The target is an acyl-CoA thioester hydrolase of the YbgC/YbaW family from Bacillales, and the binder is a 64-residue minibinder. Nothing here was tested in the laboratory: the structures and every effect on binding are model predictions.

Target sequence: MAYTEMRIAAETKTAHVNNVSLFEYLDEARKKWYHYSILNGVESVVVHIGINYKREVFNQNKLVVRTTLARVGNTSYTLNQTIVNHLEELVVSAEVVLTTINRQTRTKVKVPQGIRSLLDRDSLIDFDKMVAKGNSAEIESGKN

Starting design: MTKEELYDFAFKQAERVLKKQYGIDDVKLEFSDIDDSPEDITITLYFDIDNGNSFKIIARYPKQ

The two are predicted to dock like this:
Amino acid sequence: MAYTEMRIAAETKTAHVNNVSLFEYLDEARKKWYHYSILNGVESVVVHIGINYKREVFNQNKLVVRTTLARVGNTSYTLNQTIVNHLEELVVSAEVVLTTINRQTRTKVKVPQGIRSLLDRDSLIDFDKMVAKGNSAEIESGKN
Amino acid sequence: MTKEELYDFAFKQAERVLKKQYGIDDVKLEFSDIDDSPEDITITLYFDIDNGNSFKIIARYPKQ
């Protein structure tokens, strides 16, 4: 399965990281996936979040957020996310369903091939490298 | 945290999503549920969004 990883040191004003921060780490980890969808001509919008909180996290704990493309439907795709601590213990698991929409009309559209083809990957994805090489808009004849 | 506090917490998270994704400040909660089992508390929130769209959050918190 295609996946990304985000490494983070947990920060809080208290002795432990609350669930608001964990939710925000999951959201932050999805942003490169959202940007990749825009580069493929669609916007991704969240329609479902299922989240299981498993463990407390303390200030300065080192965390890894893994975001995995689990499924691609006709107009939706699913990201599975985990947060593990430095002992590789599960802190959070989540399932996030996103619908792909046309940015102007805001109606559902098919998941683009650029996203669907990621199902064929079984590796860590670096969207920054893919973006840097790939999909600069060509100058169209006519106006933007 | 009490189940009422967990409900408020999940609701605030949902509000942030709706504002970021849809620009909605006044949310339309369609229904909610608090499931209090021996192992966990599960909060379900379902929001109706204009134009037939919806957003659901299900948050599960372990009992300690």

In its modelled pose, the starting design met the target through two elements, helix 1 and strand 3. Strand 3 of the binder paired backbone to backbone with the target strand running from V47 to Y53, while binder F55 packed on target V46, V47 and I49. Helix 1 lay over a target helix. There, binder F9 packed on target N19 and V20, V17 packed on F23, and R16 and K20 formed salt bridges with the acids E24 and D27. This design was the first baseline.

### Variant 1: Q21T

Our model estimated that Q21T did not appreciably change binding. Q21, on helix 1 of the binder, packed on target V46, and its side chain hydrogen-bonded to the backbone there. T21 lost that hydrogen bond but packed on both V45 and V46. The added packing may have offset the lost bond. The baseline was kept.

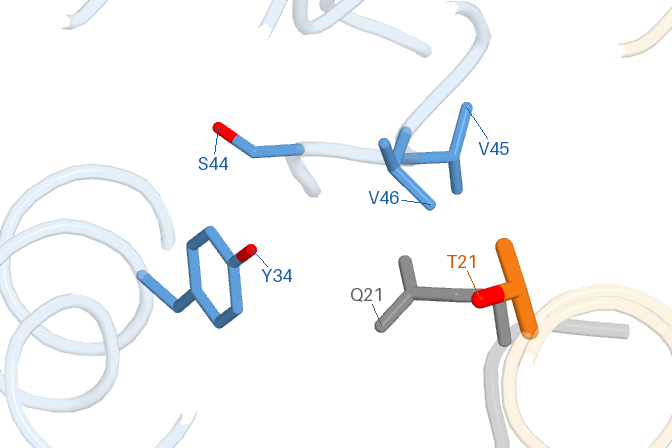
Close-up of Q21T, with the old side chain in gray, the new one in orange and target residues including V45 and V46 in blue. These views use one predicted model apiece and draw its polar contacts as dashes; some don't hold up in repeat predictions, and the text doesn't count them.

### Variant 2: F9R

Assessed with F9R on helix 1, the binder was predicted to underperform the baseline by a wide margin. F9 had packed its aromatic ring on target N19 and V20. With R9, the model no longer placed the binder with confidence. A likely reason is that a charged side chain is a poor substitute for a greasy ring beside V20. The mutation was dropped.

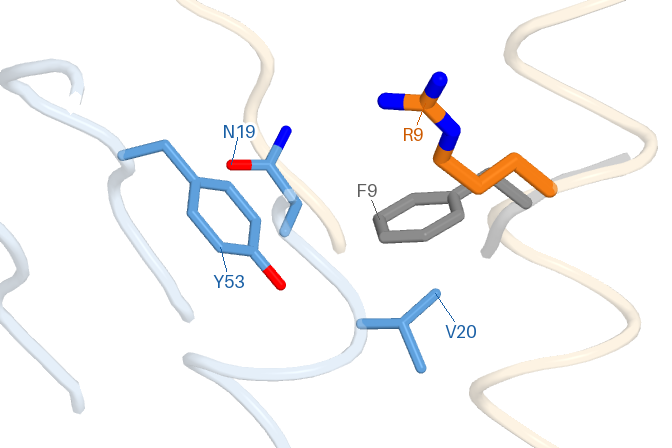
Close-up of F9R, laid onto the baseline's pose, with target N19, V20 and Y53.

### Variant 3: R16H and I58R

The binder with R16H and I58R should bind the target about as avidly as the baseline, according to the model. On helix 1, H16 lost the salt bridge that R16 had made with target E24. On strand 3, R58 lost the packing of I58 on target H48 but kept the backbone pairing with I49 and I51, and the neighboring binder residue K56 now packed on H48. The retained pairing may explain the tolerance at 58, though the two mutations were not separated. Neither was carried forward.

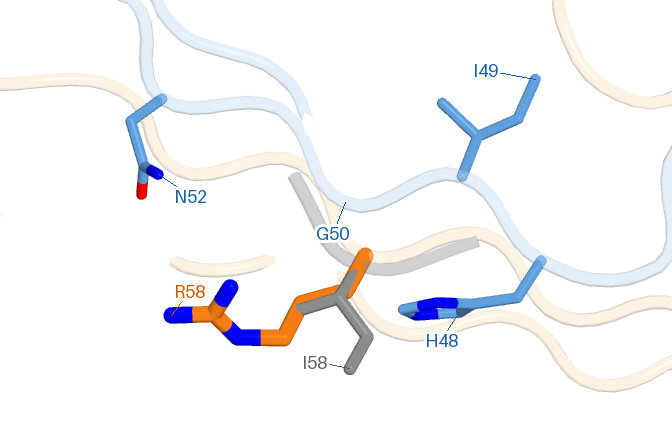
Close-up of I58R, with target H48, I49, G50 and N52.

### Variant 4: K56F

Following K56F on strand 3, the complex with the target was predicted to be less stable. The contacts do not explain why. K56 had paired through its backbone with target V47 and I49; F56 kept that pairing and also packed on H48. The baseline stayed as it was.

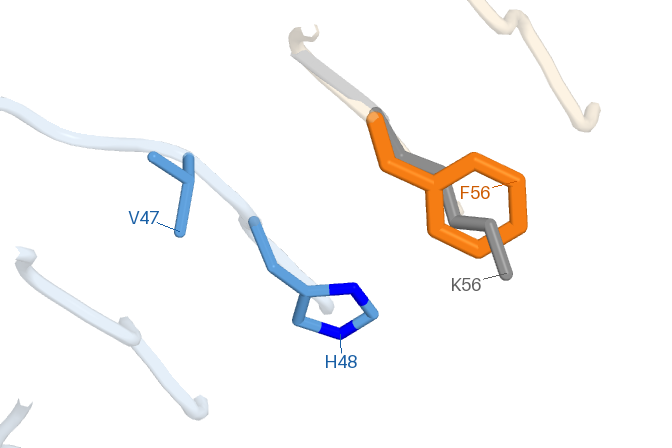
Close-up of K56F, with target V47 and H48.

### Variant 5: L6F

Our model estimated that L6F boosted binding. L6, near the start of helix 1, had no lasting contact with the target, whereas F6 packed on target Y53, as did the binder's own F9. In exchange, binder Y22 lost its contacts with V45 and V46. The gain plausibly came from placing a large aromatic side chain against the aromatic Y53. L6F was carried forward into a new baseline.

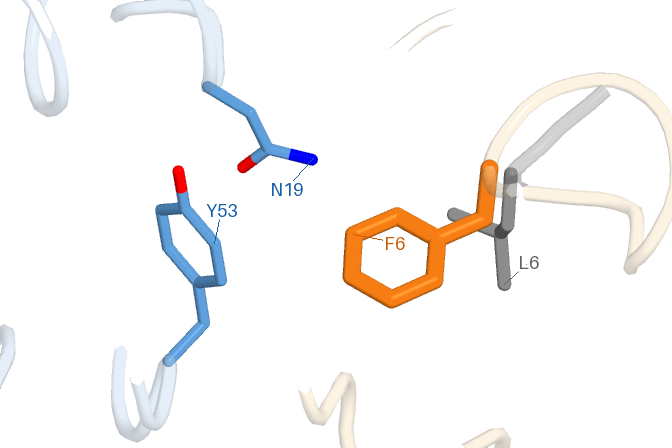
Close-up of L6F, with target N19 and Y53.

### Variant 6: K12E and P62V

Assessed with K12E and P62V, the binder was predicted to outperform the baseline. Position 12, on helix 1, touched nothing on the target steadily before or after. On strand 3, P62 had packed on target Y53 and K54; V62 kept that packing and added a backbone-to-backbone hydrogen bond with Y53. Proline lacks the backbone N–H that valine has, which may account for the extra bond. Binder Y61 lost its packing on Y53. The contacts point to V62, but the mutations were tested only together. Both entered the new baseline.

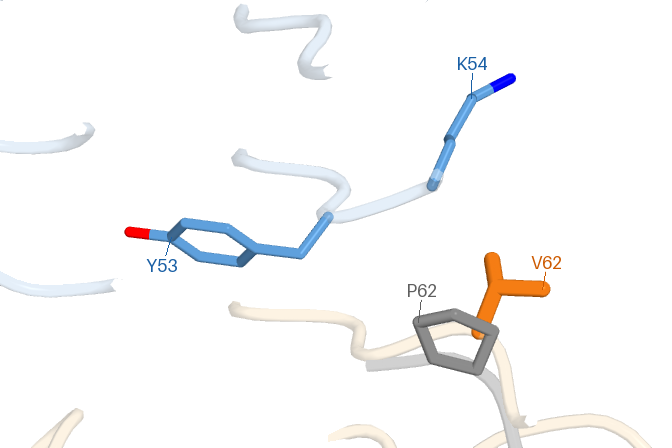
Close-up of P62V, with target Y53 and K54.

### Variant 7: Q13M

The binder with Q13M should bind the target about as avidly as the baseline, by the model's estimate. On helix 1, Q13 packed on target F23, and M13 packed on both F23 and Y53. Binder K20 also gained a salt bridge with E24, but V62 lost its packing on Y53. These shifts may have roughly cancelled out. The baseline was unchanged.

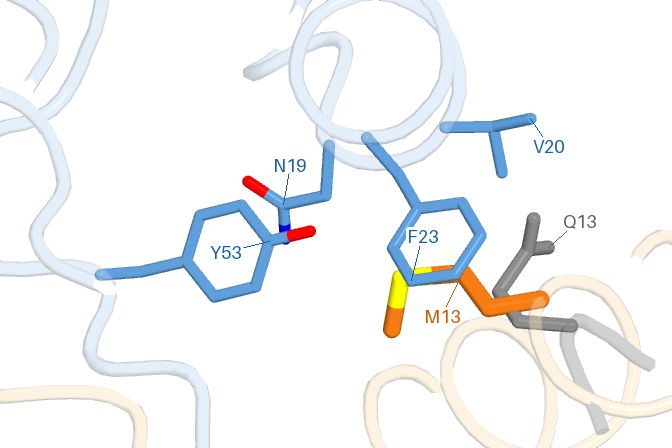
Close-up of Q13M, with target N19, V20, F23 and Y53.

### Variant 8: Q21L and A59V

Following Q21L and A59V, the complex with the target was predicted to be far less stable. Q21, on helix 1, had packed on target V45 and V46 and hydrogen-bonded to the backbone of V46; A59, on strand 3, made only marginal contact with I51. With both changed, the model had no reliable placement for the binder. Leucine cannot replace the glutamine's side-chain hydrogen bond, but this pair alone does not show which mutation did the harm. Neither was kept.

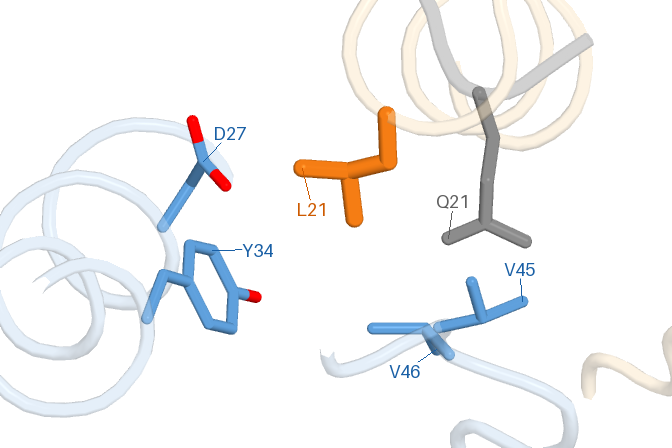
Close-up of Q21L, with target D27, Y34, V45 and V46.

### Variant 9: F55R and K56E

Our model estimated that F55R and K56E together greatly diminished binding. On strand 3, F55 had packed on target V46, V47 and I49; R55 packed only on V47 and hydrogen-bonded to the backbone of V46. E56 kept the pairing with V47 but lost that with I49. Binder F9 also came away from N19 and V20. Putting a charge where a ring had met hydrophobic residues probably contributed, though the mutations were not separated. Both were rejected.

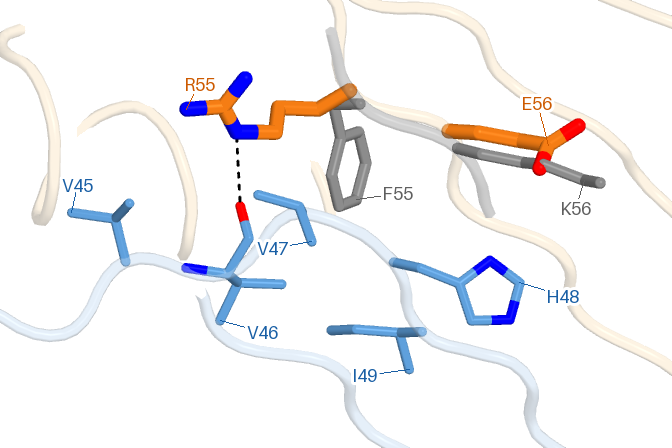
Close-up of F55R and K56E, with target V45, V46, V47, H48 and I49.

### Variant 10: F55Y

Assessed with F55Y alone, the binder was predicted to fall far below the baseline. Y55 kept its packing on target V46 but lost V47 and I49. Tyrosine differs from phenylalanine only by a hydroxyl, so this greasy patch seems to tolerate added polarity poorly. F55 was retained.

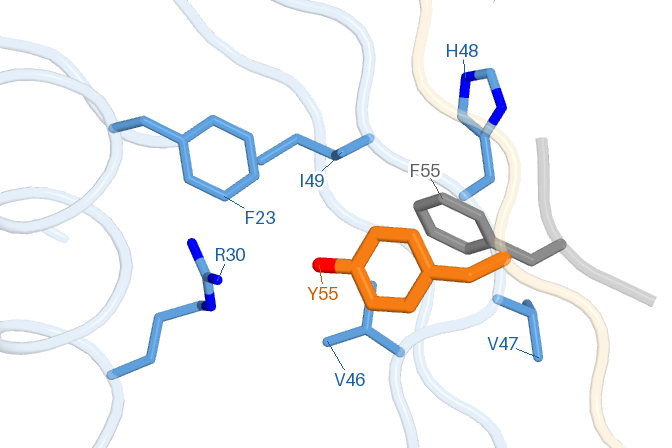
Close-up of F55Y, with target F23, R30, V46, V47, H48 and I49.

### Variant 11: R60F

The binder with R60F should bind the target less avidly than the baseline, the model indicated. On strand 3, R60 had paired with target I51 and Y53 and hydrogen-bonded to N52, despite sitting near the like-charged K54. F60 kept the pairing and the packing on N52, but not the side-chain hydrogen bond. That loss beside a polar residue may have mattered more than the relief from K54. Binder V62 also lost its packing on Y53. R60 stayed in the baseline.

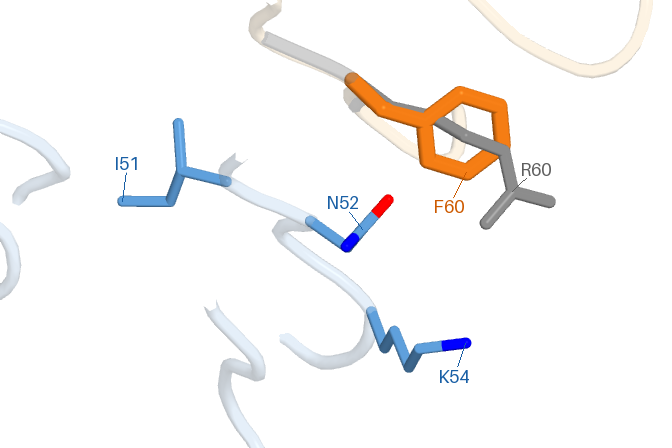
Close-up of R60F, with target I51, N52 and K54.

### Variant 12: K20E and V62K

Following K20E and V62K, the complex with the target was predicted to be far less stable. K20, on helix 1, had formed a salt bridge with target D27; V62, on strand 3, had paired with Y53 and packed on Y53 and K54. The model could not settle the altered binder in a dependable pose. Both mutations put like charges near each other, glutamate by D27 and lysine by K54, which probably hurt, but their shares are unknown. The baseline stood.

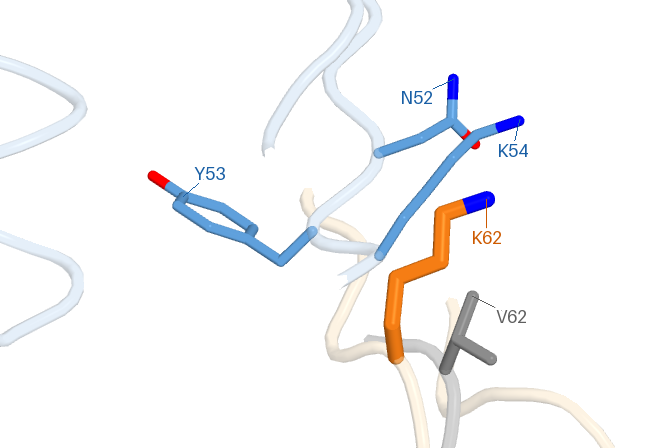
Close-up of V62K, laid onto the baseline's pose, with target N52, Y53 and K54.

### Variant 13: I57V and A59W

Our model estimated that I57V and A59W together severely diminished binding. Both positions lie on strand 3, where I57 packed on target I49 and A59 only grazed I51. No trustworthy pose emerged for the variant. The much larger tryptophan may have been hard to fit at position 59, but the smaller valine at 57 was not tested separately. Neither was adopted.

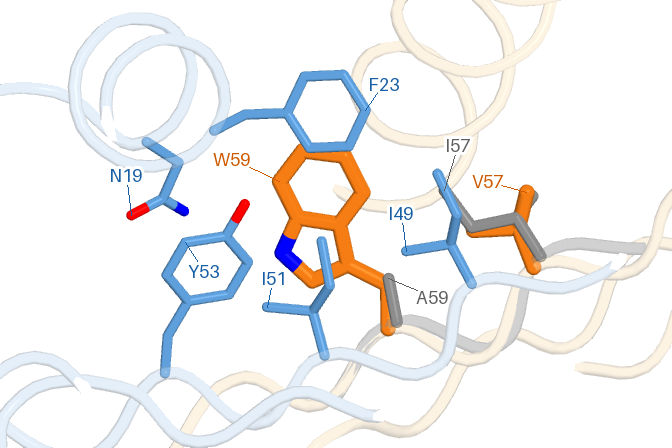
Close-up of I57V and A59W, with target N19, F23, I49, I51 and Y53.

### Variant 14: I58T

Assessed with I58T, the binder was predicted to perform about like the baseline. T58, on strand 3, lost the packing of I58 on target H48 but kept the backbone pairing with I49 and I51, while binder K56 took up packing on H48. The preserved pairing probably matters more here than the side chain. The baseline was unchanged.

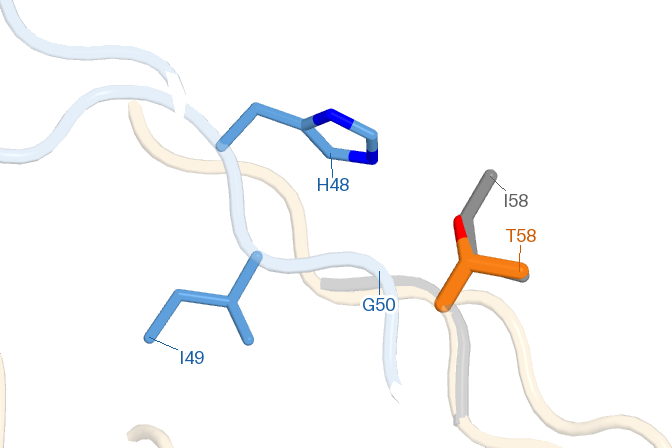
Close-up of I58T, with target H48, I49 and G50.

### Variant 15: Q13N and I58M

The binder with Q13N and I58M should bind the target about as avidly as the baseline, the model suggested. On helix 1, N13 kept the packing on target F23 and added a hydrogen bond to Y53. On strand 3, M58 kept both the packing on H48 and the pairing with I49 and I51. Binder V62, however, lost its packing on Y53, which may have offset the gains. Neither mutation was carried forward.

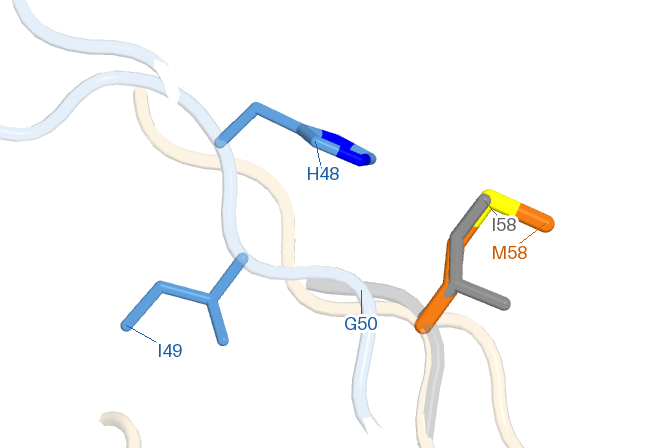
Close-up of I58M, with target H48, I49 and G50.

### Variant 16: A59V

Following A59V alone, the complex with the target was predicted to be far less stable. A59, on strand 3, had barely met target I51, yet with V59 the model lost its confident placement. Valine is bulkier than alanine, so space at this position may be tight. This mutation was enough to account for the failure of its earlier pairing with Q21L, leaving the effect of Q21L itself unresolved. A59 was kept.

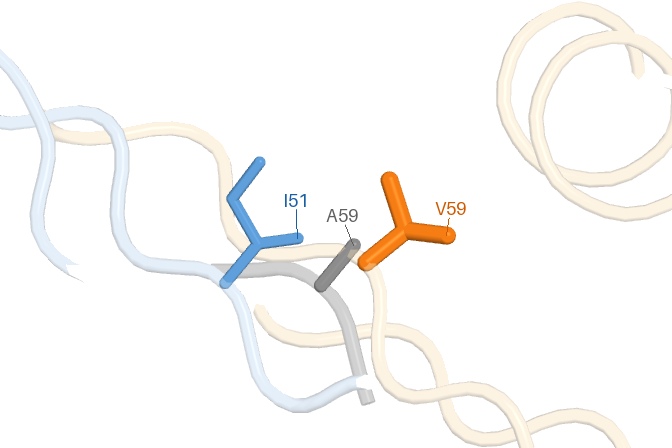
Close-up of A59V, laid onto the baseline's pose, with target I51.

### Variant 17: Q21N and K56S

Our model estimated that Q21N and K56S together boosted binding. On helix 1, N21 kept the packing on target V45 and V46 and the hydrogen bond to the backbone of V46, and its own backbone gained one to R106. On strand 3, S56 kept the pairing with V47 and I49 and added hydrogen bonds to H48 from both its backbone and its side chain. Small polar side chains appear to suit both places, but the credit cannot be divided. Both mutations were carried forward.

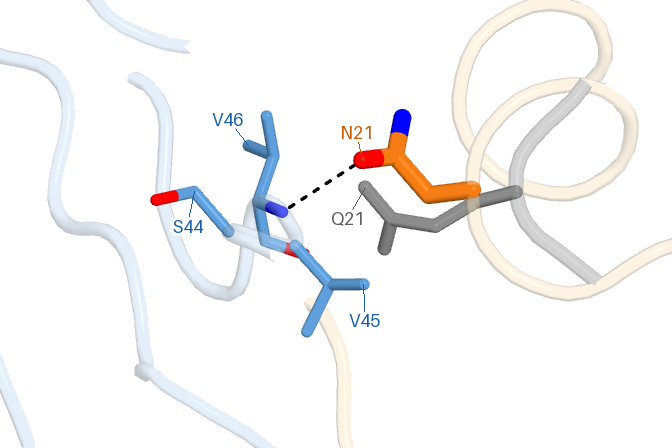
Close-up of Q21N, with target S44, V45 and V46.

### Final design

This last variant was the best overall, and was predicted to bind far better than the starting design. It carries L6F, K12E, Q21N, K56S and P62V, and its modelled interface is confident.

Final design: MTKEEFYDFAFEQAERVLKKNYGIDDVKLEFSDIDDSPEDITITLYFDIDNGNSFSIIARYVKQ

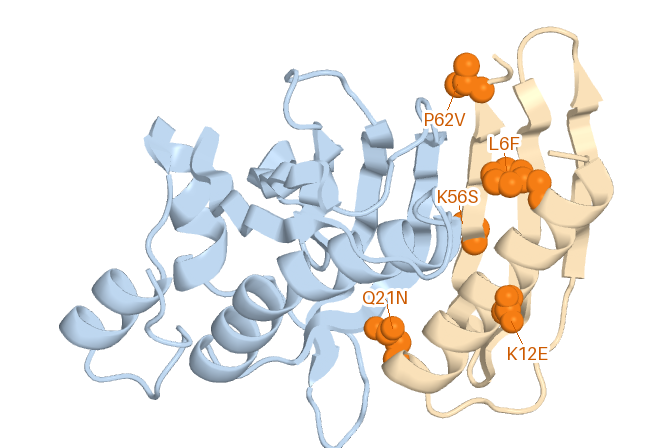
The whole final complex, with the target in pale blue, the binder in pale orange and the side chains that differ from the start as orange spheres.

### What this target asks of a binder

The predictions favor a binder that pairs a strand with target residues V47 to Y53 and lays a helix across N19 to D27. Aromatic side chains carry much of the contact. F55 should stay phenylalanine against V46 and V47, since even tyrosine was predicted to be far worse; F9 suits N19 and V20, where arginine failed; and F6 gains from Y53.

Around these, polarity and charge need matching. R60 is favored beside N52 over phenylalanine. K20 suits D27, and a valine at 62 suits Y53 and K54, though their reversals to glutamate and lysine were tested only together. Asparagine at 21 and serine at 56 are favored as a pair; phenylalanine at 56 was predicted to be worse.

Position 59 should remain alanine: valine alone was predicted to be very damaging, and tryptophan failed alongside I57V. Positions 13 and 58 look permissive, as every substitution tried there left predicted binding about the same, although some were tested in pairs. The main things to avoid are charge or added polarity in the hydrophobic patches, like charges facing each other, and extra bulk at 59.